The target is a SnoaL-like domain-containing protein from Alphaproteobacteria, and the binder is a 66-residue minibinder.

Target sequence: MKSKQKLLDKYVLYLETLSSSTINSLDHYVAENVRFKDPFNDVMGSERMKAVFLHMFDNVEDVKFNVHRIYRNNDGGCLEWTFCGRLMNRNWSFDGTSIIILDNNGLVSEHIDHWDAASSFFERIPILGWMIKLIRKKIMITNDLK
Starting binder sequence: PSKEEMRQFLKEMIRELDQTLSKLERMHDEAKASGNDALAEAIDATMQHLLTMVWTILQILNKLDN

The predicted pose of the binder on its target:
Amino acid sequence: MKSKQKLLDKYVLYLETLSSSTINSLDHYVAENVRFKDPFNDVMGSERMKAVFLHMFDNVEDVKFNVHRIYRNNDGGCLEWTFCGRLMNRNWSFDGTSIIILDNNGLVSEHIDHWDAASSFFERIPILGWMIKLIRKKIMITNDLK
Amino acid sequence: PSKEEMRQFLKEMIRELDQTLSKLERMHDEAKASGNDALAEAIDATMQHLLTMVWTILQILNKLDN
């Protein structure tokens, strides 16, 4: 659809102005049953997607997505962006990409974020795994001594 | 451990990370002041990784509530 690219551009502008005050307008851009995925979430539904962003706004101040490139196809596109914000009153920033798919009505039906949580993810896995192993050892030692 | 015990442990981890970030900020400022830009950049990168870890813990805490 020729209008899909115009609607993608409007969604990109919306994302670049996204805040706690604009989040309720999400329904104008995404399908009711949109899929939103990022490194920590994979949810269905515009209300669940809003909840993901509201949690971000509760914890991160001055959120700004700066989209600097769009790769387009017939169904939507892939965005390259930089995220900026303040987390625990400190500057927090990283680069990422989004796969955006529009449905036949021009509403976003899929929004899939990829960003480098790998260094933090790999660190989280060993730390979380270590904590789980310690908890399991305490439980298993206690059960064995009984 | 109980849901509440896990919640308190994760909150304590965030407090410890906050303290570590504060120490790194002072070290960063000292490196910048002495003209050691390479050290300042390395400290900055480390702080970004710790902030991403804080975010990861916040995601876990959010899932405990759901």

Everything described here, poses and effects alike, was computed by a structure prediction model, and no binding was ever measured.

The first candidate carried L58N, a single edit in the binder's second helix. Its predicted effect was strongly negative, so the starting design remained the incumbent. Leu58 had rested on the target's Asn59. The new asparagine made only slight contact with His55, Asn59 and Leu87. A likely reason is that a polar side chain gave up the greasy contact leucine had supplied, without gaining a modelled hydrogen bond in return.

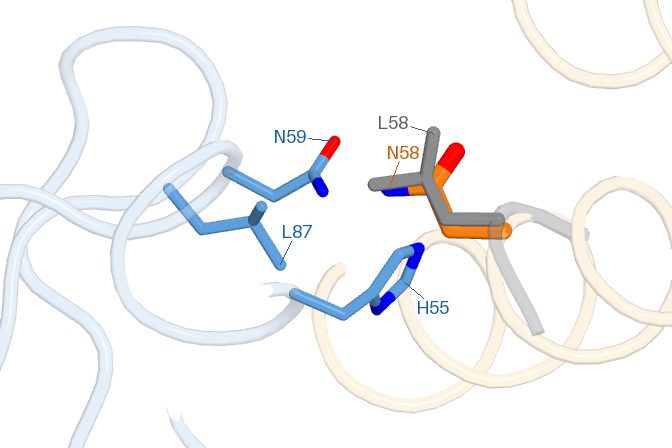
This close-up shows L58N with the target's His55, Asn59 and Leu87, the old side chain in gray, the new one in orange and the target's residues in blue. Here and below, any dashes link polar atoms that lie close in one sampled model; the description keeps to bonds found in a majority of the models.

Next came L51E and M53E together, both in helix 2. The pair was far inferior to the incumbent by the score, and neither edit was kept. Glu51 still touched the target's Leu87, Arg90 and Trp92, as Leu51 had, and Glu53 formed a salt bridge with Arg124, where Met53 had made only slight contact with Ser120. But the pose shifted, and the binder's Gln48 lost its packing against Trp92. Perhaps the cost was placing charge where the binder had been hydrophobic, though the two edits cannot be separated.

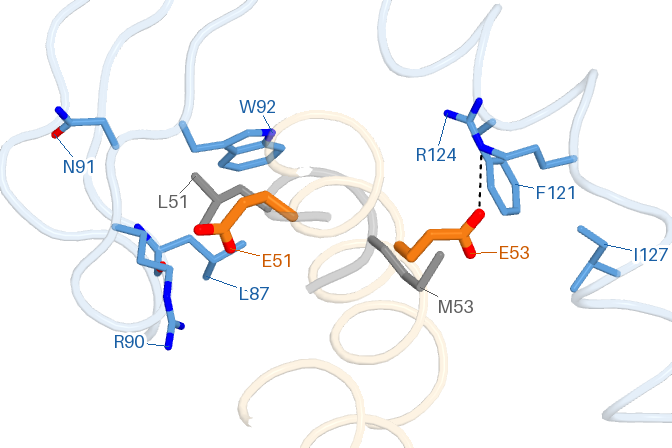
L51E and M53E are shown with the target's Leu87, Arg90, Asn91, Trp92, Phe121, Arg124 and Ile127.

Position 58 was then revisited with L58S. By the score this was again far inferior, and the incumbent stood. Serine kept only a faint contact with the target's His55, while the neighboring Trp55 of the binder picked up packing against Asn59. That gain did not make up the difference. The inference is the same as for asparagine: a small polar side chain is a poor stand-in for leucine's hydrophobic bulk here.

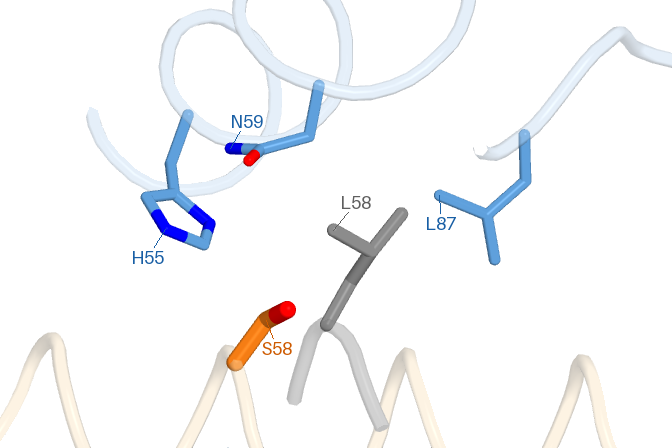
This view shows L58S with the target's His55, Asn59 and Leu87.

The following candidate moved to helix 1, pairing D18G with E25I. The predicted effect was negative, and the incumbent was unchanged. Asp18 had packed against the target's Met88 and paired with Arg90 through both a salt bridge and a backbone hydrogen bond; Gly18 just grazed Met88. Ile25 still lay against Arg90 but lost Glu25's salt bridge. The pose shifted, and Leu21 and Ser22 lost their contacts with Arg90 too. Removing both acidic partners of a positively charged arginine probably hurt, but the shares of the two edits are unknown.

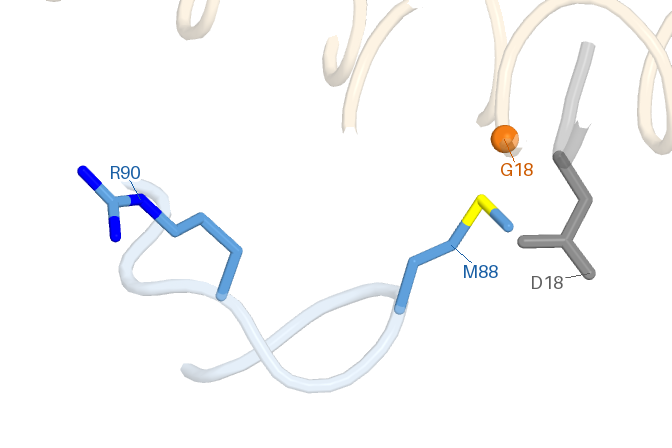
D18G is shown with the target's Met88 and Arg90.

D18N and S22T, also in helix 1, were tried together. The predicted effect was neutral, and the incumbent was retained. Asn18 kept the packing on the target's Met88 and the backbone hydrogen bond to Arg90, with a side-chain hydrogen bond replacing the salt bridge. Thr22 preserved Ser22's hydrogen bond to the same arginine. Polar side chains that can still hydrogen-bond to Arg90 may be enough here, even without the negative charge at position 18.

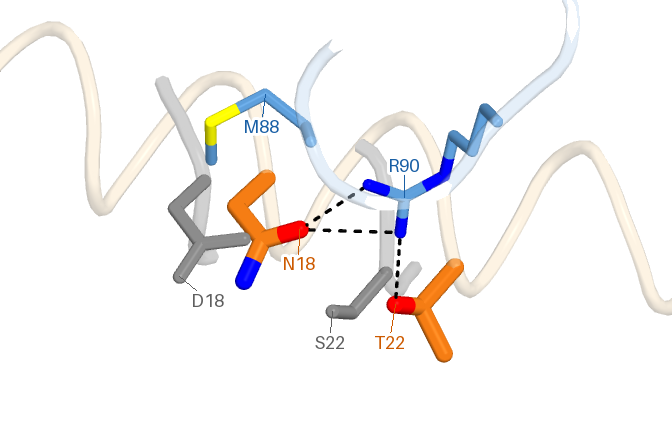
This close-up shows D18N and S22T with the target's Met88 and Arg90.

Another pair, W55Q and Q59W, in effect swapped two helix 2 residues. It proved far inferior by the score and was not carried forward. Trp55 had filled a pocket lined by the target's Phe40, His55, Met56, Val60, Trp92 and Trp115; Gln55 kept only Trp92. Trp59 packed against Phe40, Asn41, Val52 and His55, but Gln59's hydrogen bonds to Asn41 and His55 were gone. The large aromatic side chain seems to have been less useful one turn further along the helix, though the result belongs to the pair.

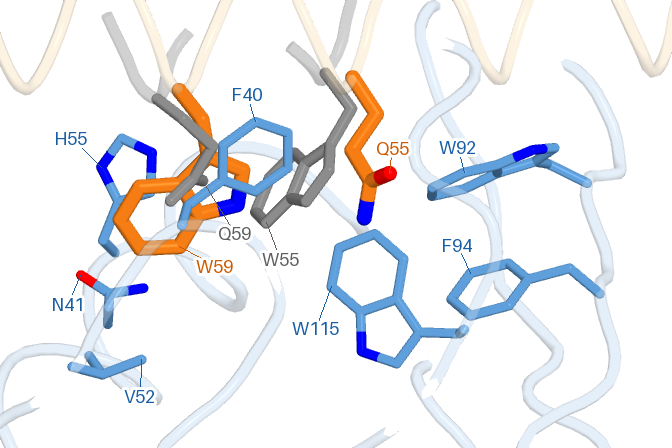
W55Q and Q59W are shown with the target's Phe40, Asn41, Val52, His55, Trp92, Phe94 and Trp115.

P1S, at the binder's loose N-terminus, was combined with L51Y in helix 2. The predicted effect was strongly negative, and the incumbent held. The model did not settle on a trustworthy pose, so there are no new contacts to interpret. Pro1 had made no steady contact with the target, while Leu51 had packed against Leu87, Arg90 and Trp92. That makes the tyrosine, bulkier and more polar than leucine, the likelier culprit, but the pair does not prove it.

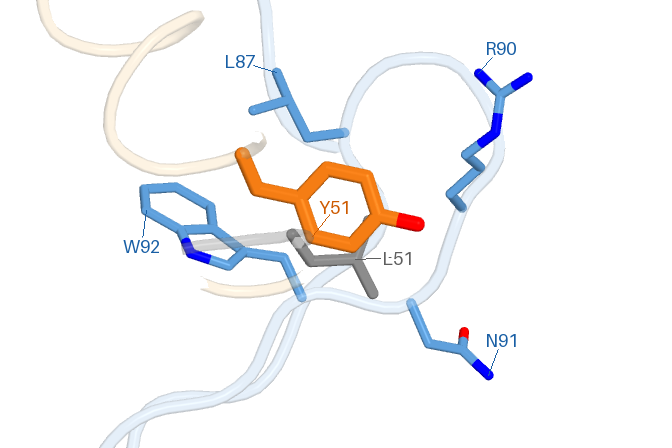
This view shows L51Y with the target's Leu87, Arg90, Asn91 and Trp92.

T46R was a lone edit near the start of helix 2. Its predicted effect was positive, so it was carried forward and this candidate became the incumbent. Neither Thr46 nor Arg46 made a steady contact with the target. The pose shifted a little, and the binder's Lys63, far along the same helix, gained a hydrogen bond to Asn41. The contacts do not really explain the improvement.

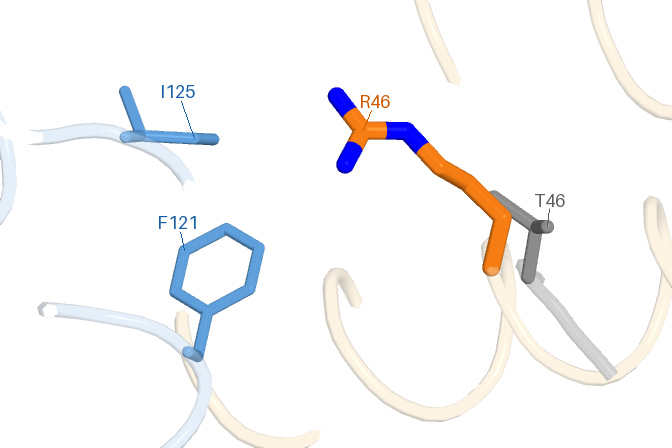
T46R is shown with the target's Phe121 and Ile125.

On top of T46R, the next candidate added M53V and W55V. It was far inferior to the new incumbent by the score. Val53 kept Phe121 but lost Met53's contacts with the target's Leu128 and Ile132, and Val55 held only Leu87 and Trp92 of Trp55's broad set of partners. Scattered new contacts appeared elsewhere as the pose shifted. Valine is probably too small to replace tryptophan in this pocket, although M53V may have contributed.

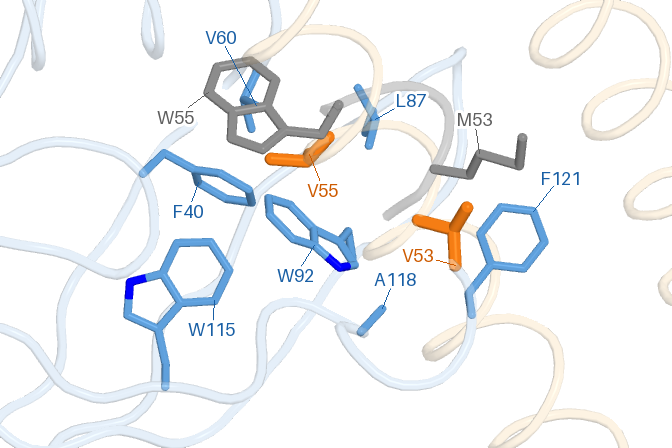
W55V and M53V are shown with the target's Phe40, Val60, Leu87, Trp92, Trp115, Ala118 and Phe121.

L51Q was then paired with W55F. The predicted effect was strongly negative, and the incumbent stayed. Gln51 formed hydrogen bonds to the target's backbone at Leu87, Arg90 and Asn91, yet gave up packing against Arg90's side chain. Phe55 kept Phe40, Met56, Val60, Trp92 and Trp115, but lost His55 and Leu87. One plausible reading is that the extra hydrogen bonds did not repay the lost hydrophobic contact; which edit cost more is unclear.

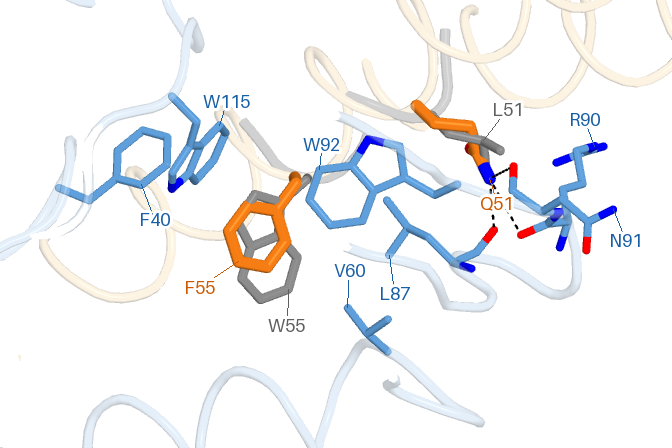
This close-up shows W55F and L51Q with the target's Phe40, Val60, Leu87, Arg90, Asn91, Trp92 and Trp115.

I60V trimmed a side chain in the second half of helix 2. The predicted effect was negligible, and isoleucine stayed. Ile60 had packed against the target's Ile139, whereas Val60 made no steady contact. Since losing that contact changed so little, it was probably a peripheral one.

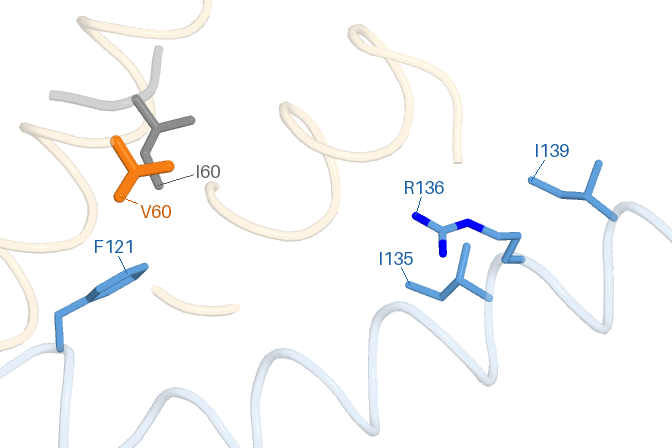
I60V is shown with the target's Phe121, Ile135, Arg136 and Ile139.

T52N and K63R, both in helix 2, were tested together. By the score they were level with the incumbent, which was kept. Asn52 maintained the hydrogen bond to the target's Trp92 but lost contact with Ala117. Arg63 gave up Lys63's hydrogen bonds to Phe40's backbone and to Asn41, and Gln59 lost its bond to His55. In exchange, the binder's Met6, Met53 and Ile60 gained hydrophobic contacts, which may have balanced the losses.

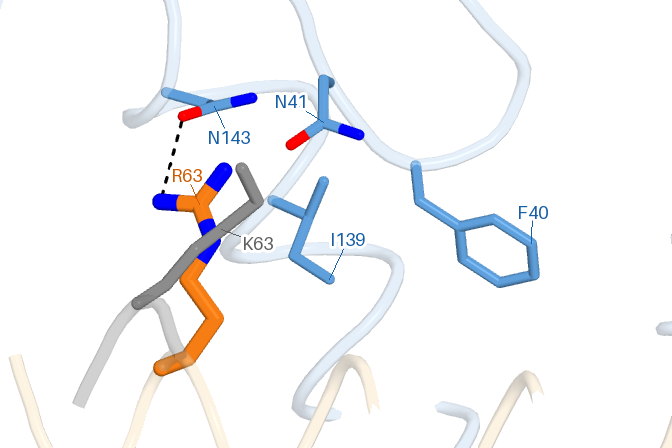
This view shows K63R with the target's Phe40, Asn41, Ile139 and Asn143.

S22M in helix 1 came with Q59K in helix 2. The predicted effect was negative, and neither edit was adopted. Met22 could not make Ser22's hydrogen bond to the target's Arg90 and hardly met that residue. Lys59 still packed against Phe40 and His55 but lost the hydrogen bond to His55. With the shifted pose, Asp18's backbone bond to Arg90 and Lys63's bond to Asn41 also disappeared. The lost polar contacts offer a reasonable explanation, without singling out either edit.

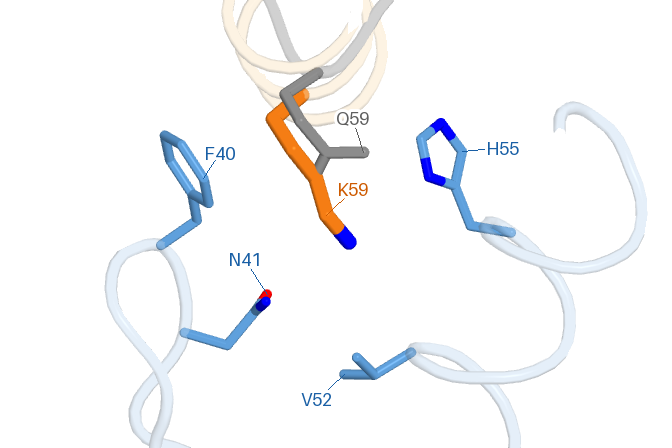
Q59K is shown with the target's Phe40, Asn41, Val52 and His55.

The next pair, L51F and T52S, was far inferior by the score, and the incumbent survived. Phe51 touched everything Leu51 had, plus the target's Asn91. Ser52 exchanged Thr52's hydrogen bond to Trp92 for one to the backbone of Ala118. On contacts alone, the size of the drop is hard to explain; phenylalanine's greater bulk may have fitted badly.

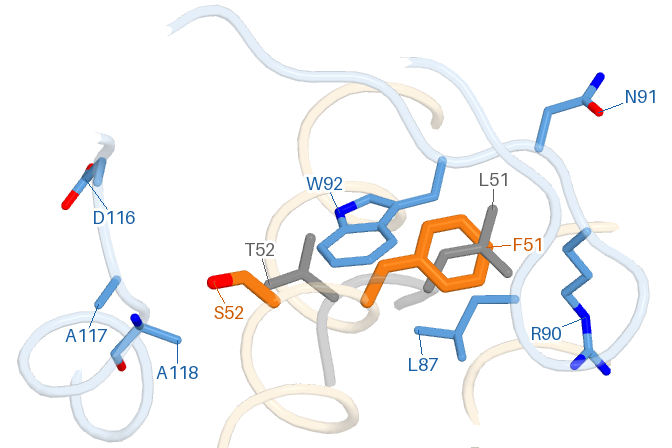
This close-up shows L51F and T52S with the target's Leu87, Arg90, Asn91, Trp92, Asp116, Ala117 and Ala118.

E25D, in helix 1, was joined by T56G, in helix 2. The predicted effect was positive, and both edits were carried forward into a new incumbent alongside T46R. Asp25 preserved the salt bridge with the target's Arg90. Gly56 barely met Phe40 and Phe121, where Thr56 had packed against Phe40 and Arg136, and Asp18 lost its backbone hydrogen bond to Arg90. The contacts thinned rather than grew, so they do not account for the gain, nor can it be assigned to one edit.

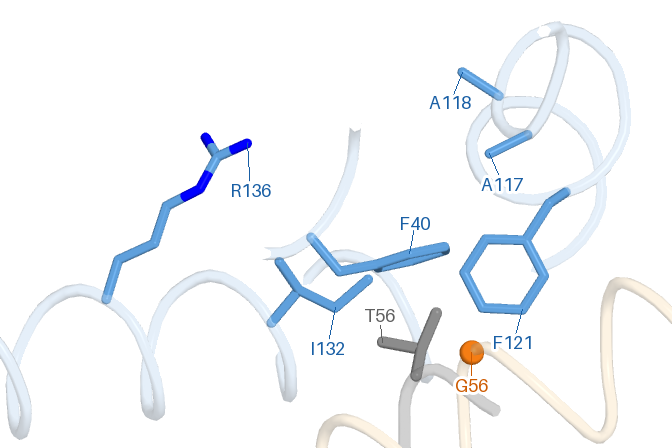
T56G is shown with the target's Phe40, Ala117, Ala118, Phe121, Ile132 and Arg136.

N62H changed a residue near the end of helix 2. It scored about the same as the incumbent and was not adopted. Both asparagine and histidine packed against the target's His55, while the binder's Phe9 lost its contact with Met131. Keeping the local contact probably explains the small effect.

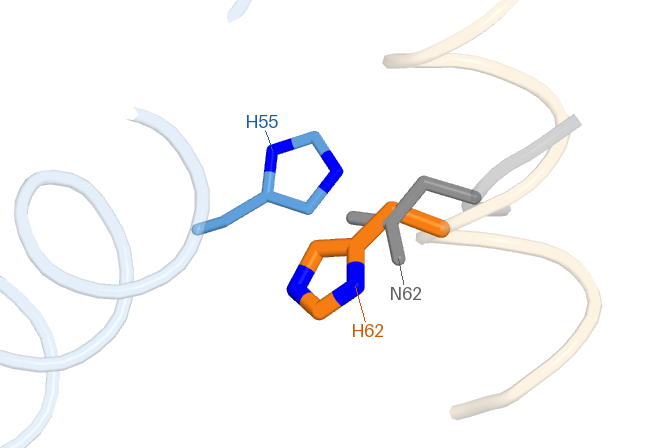
This view shows N62H with the target's His55.

H49R, early in helix 2, also had no clear predicted effect, and His49 was retained. Histidine had only skimmed the target's Ser120 and Arg124; arginine formed a salt bridge with Glu123. Opposite charges suit each other, but a salt bridge at an exposed edge may add little.

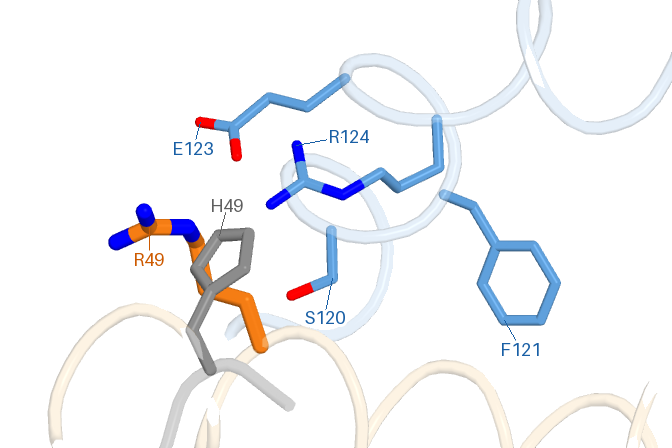
H49R is shown with the target's Ser120, Phe121, Glu123 and Arg124.

Q48F replaced a polar helix 2 residue with an aromatic one. The predicted effect was neutral, and glutamine stayed. Gln48 had made hydrogen bonds to the target's backbone at Asn91 and Ser93 while packing against Trp92. Phe48 lost those bonds but kept Trp92 and added Phe94. Aromatic packing may have compensated for the missing polar contacts.

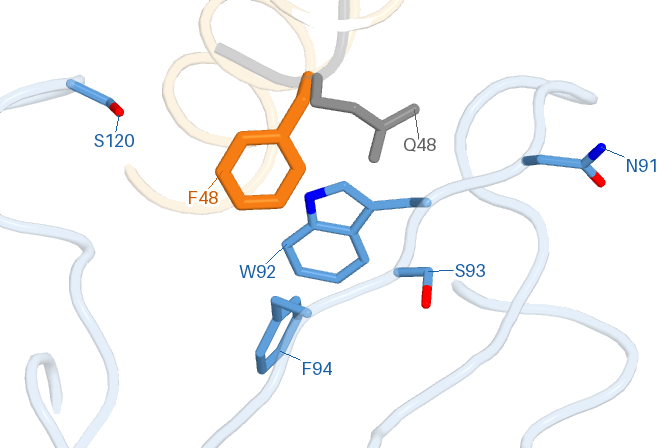
This close-up shows Q48F with the target's Asn91, Trp92, Ser93, Phe94 and Ser120.

D18E lengthened an acidic side chain in helix 1. By the score it was neither superior nor inferior, so Asp18 stayed. Both residues packed against the target's Met88 and formed a salt bridge with Arg90. The preserved negative charge likely matters more than the added length.

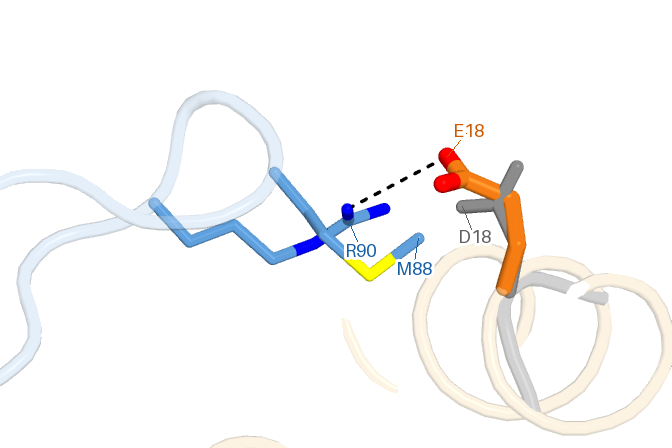
D18E is shown with the target's Met88 and Arg90, the old binder laid onto the new pose.

The overall best was therefore the incumbent carrying T46R, E25D and T56G, predicted to be far superior to the starting design.

Final binder sequence: PSKEEMRQFLKEMIRELDQTLSKLDRMHDEAKASGNDALAEAIDARMQHLLTMVWGILQILNKLDN

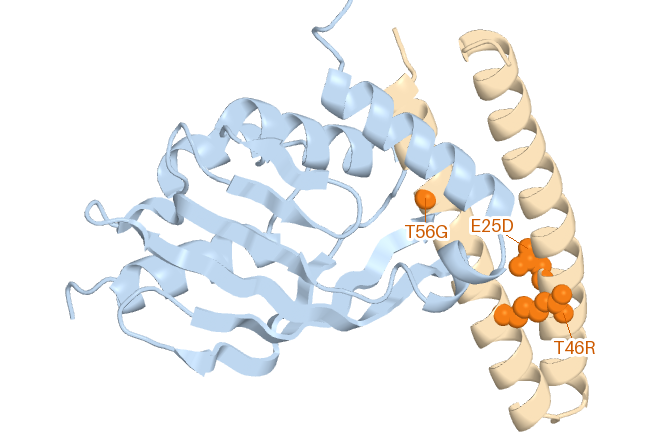
The whole final complex is shown with the target in pale blue, the binder in pale orange and the side chains that differ from the start as orange spheres.

For this target, the predictions favor a hydrophobic stripe on the binder's second helix. Position 55 wants tryptophan, which reaches Phe40, His55, Met56, Val60, Trp92 and Trp115 on the target; glutamine, valine and phenylalanine all came with large predicted losses, though always beside another edit. Position 51 wants leucine against Leu87, Arg90 and Trp92: glutamate, tyrosine, glutamine and phenylalanine all fared badly, again only in pairs. At position 58 the evidence is cleaner, since asparagine and serine each failed alone, so leucine is favored and small polar replacements are best avoided.

The first helix should answer the target's Arg90 with polar or acidic groups. At position 18, aspartate and glutamate scored alike, and asparagine was tolerated alongside S22T. An acid at position 25 looks sensible, but its evidence comes from paired edits. Gln59 is worth keeping too, with the same caution. Positions 48, 49, 60 and 62 tolerated the single changes tried. Finally, T46R helped without touching the target, and T56G was part of a helpful pair despite losing contacts: a richer list of contacts does not guarantee a better prediction.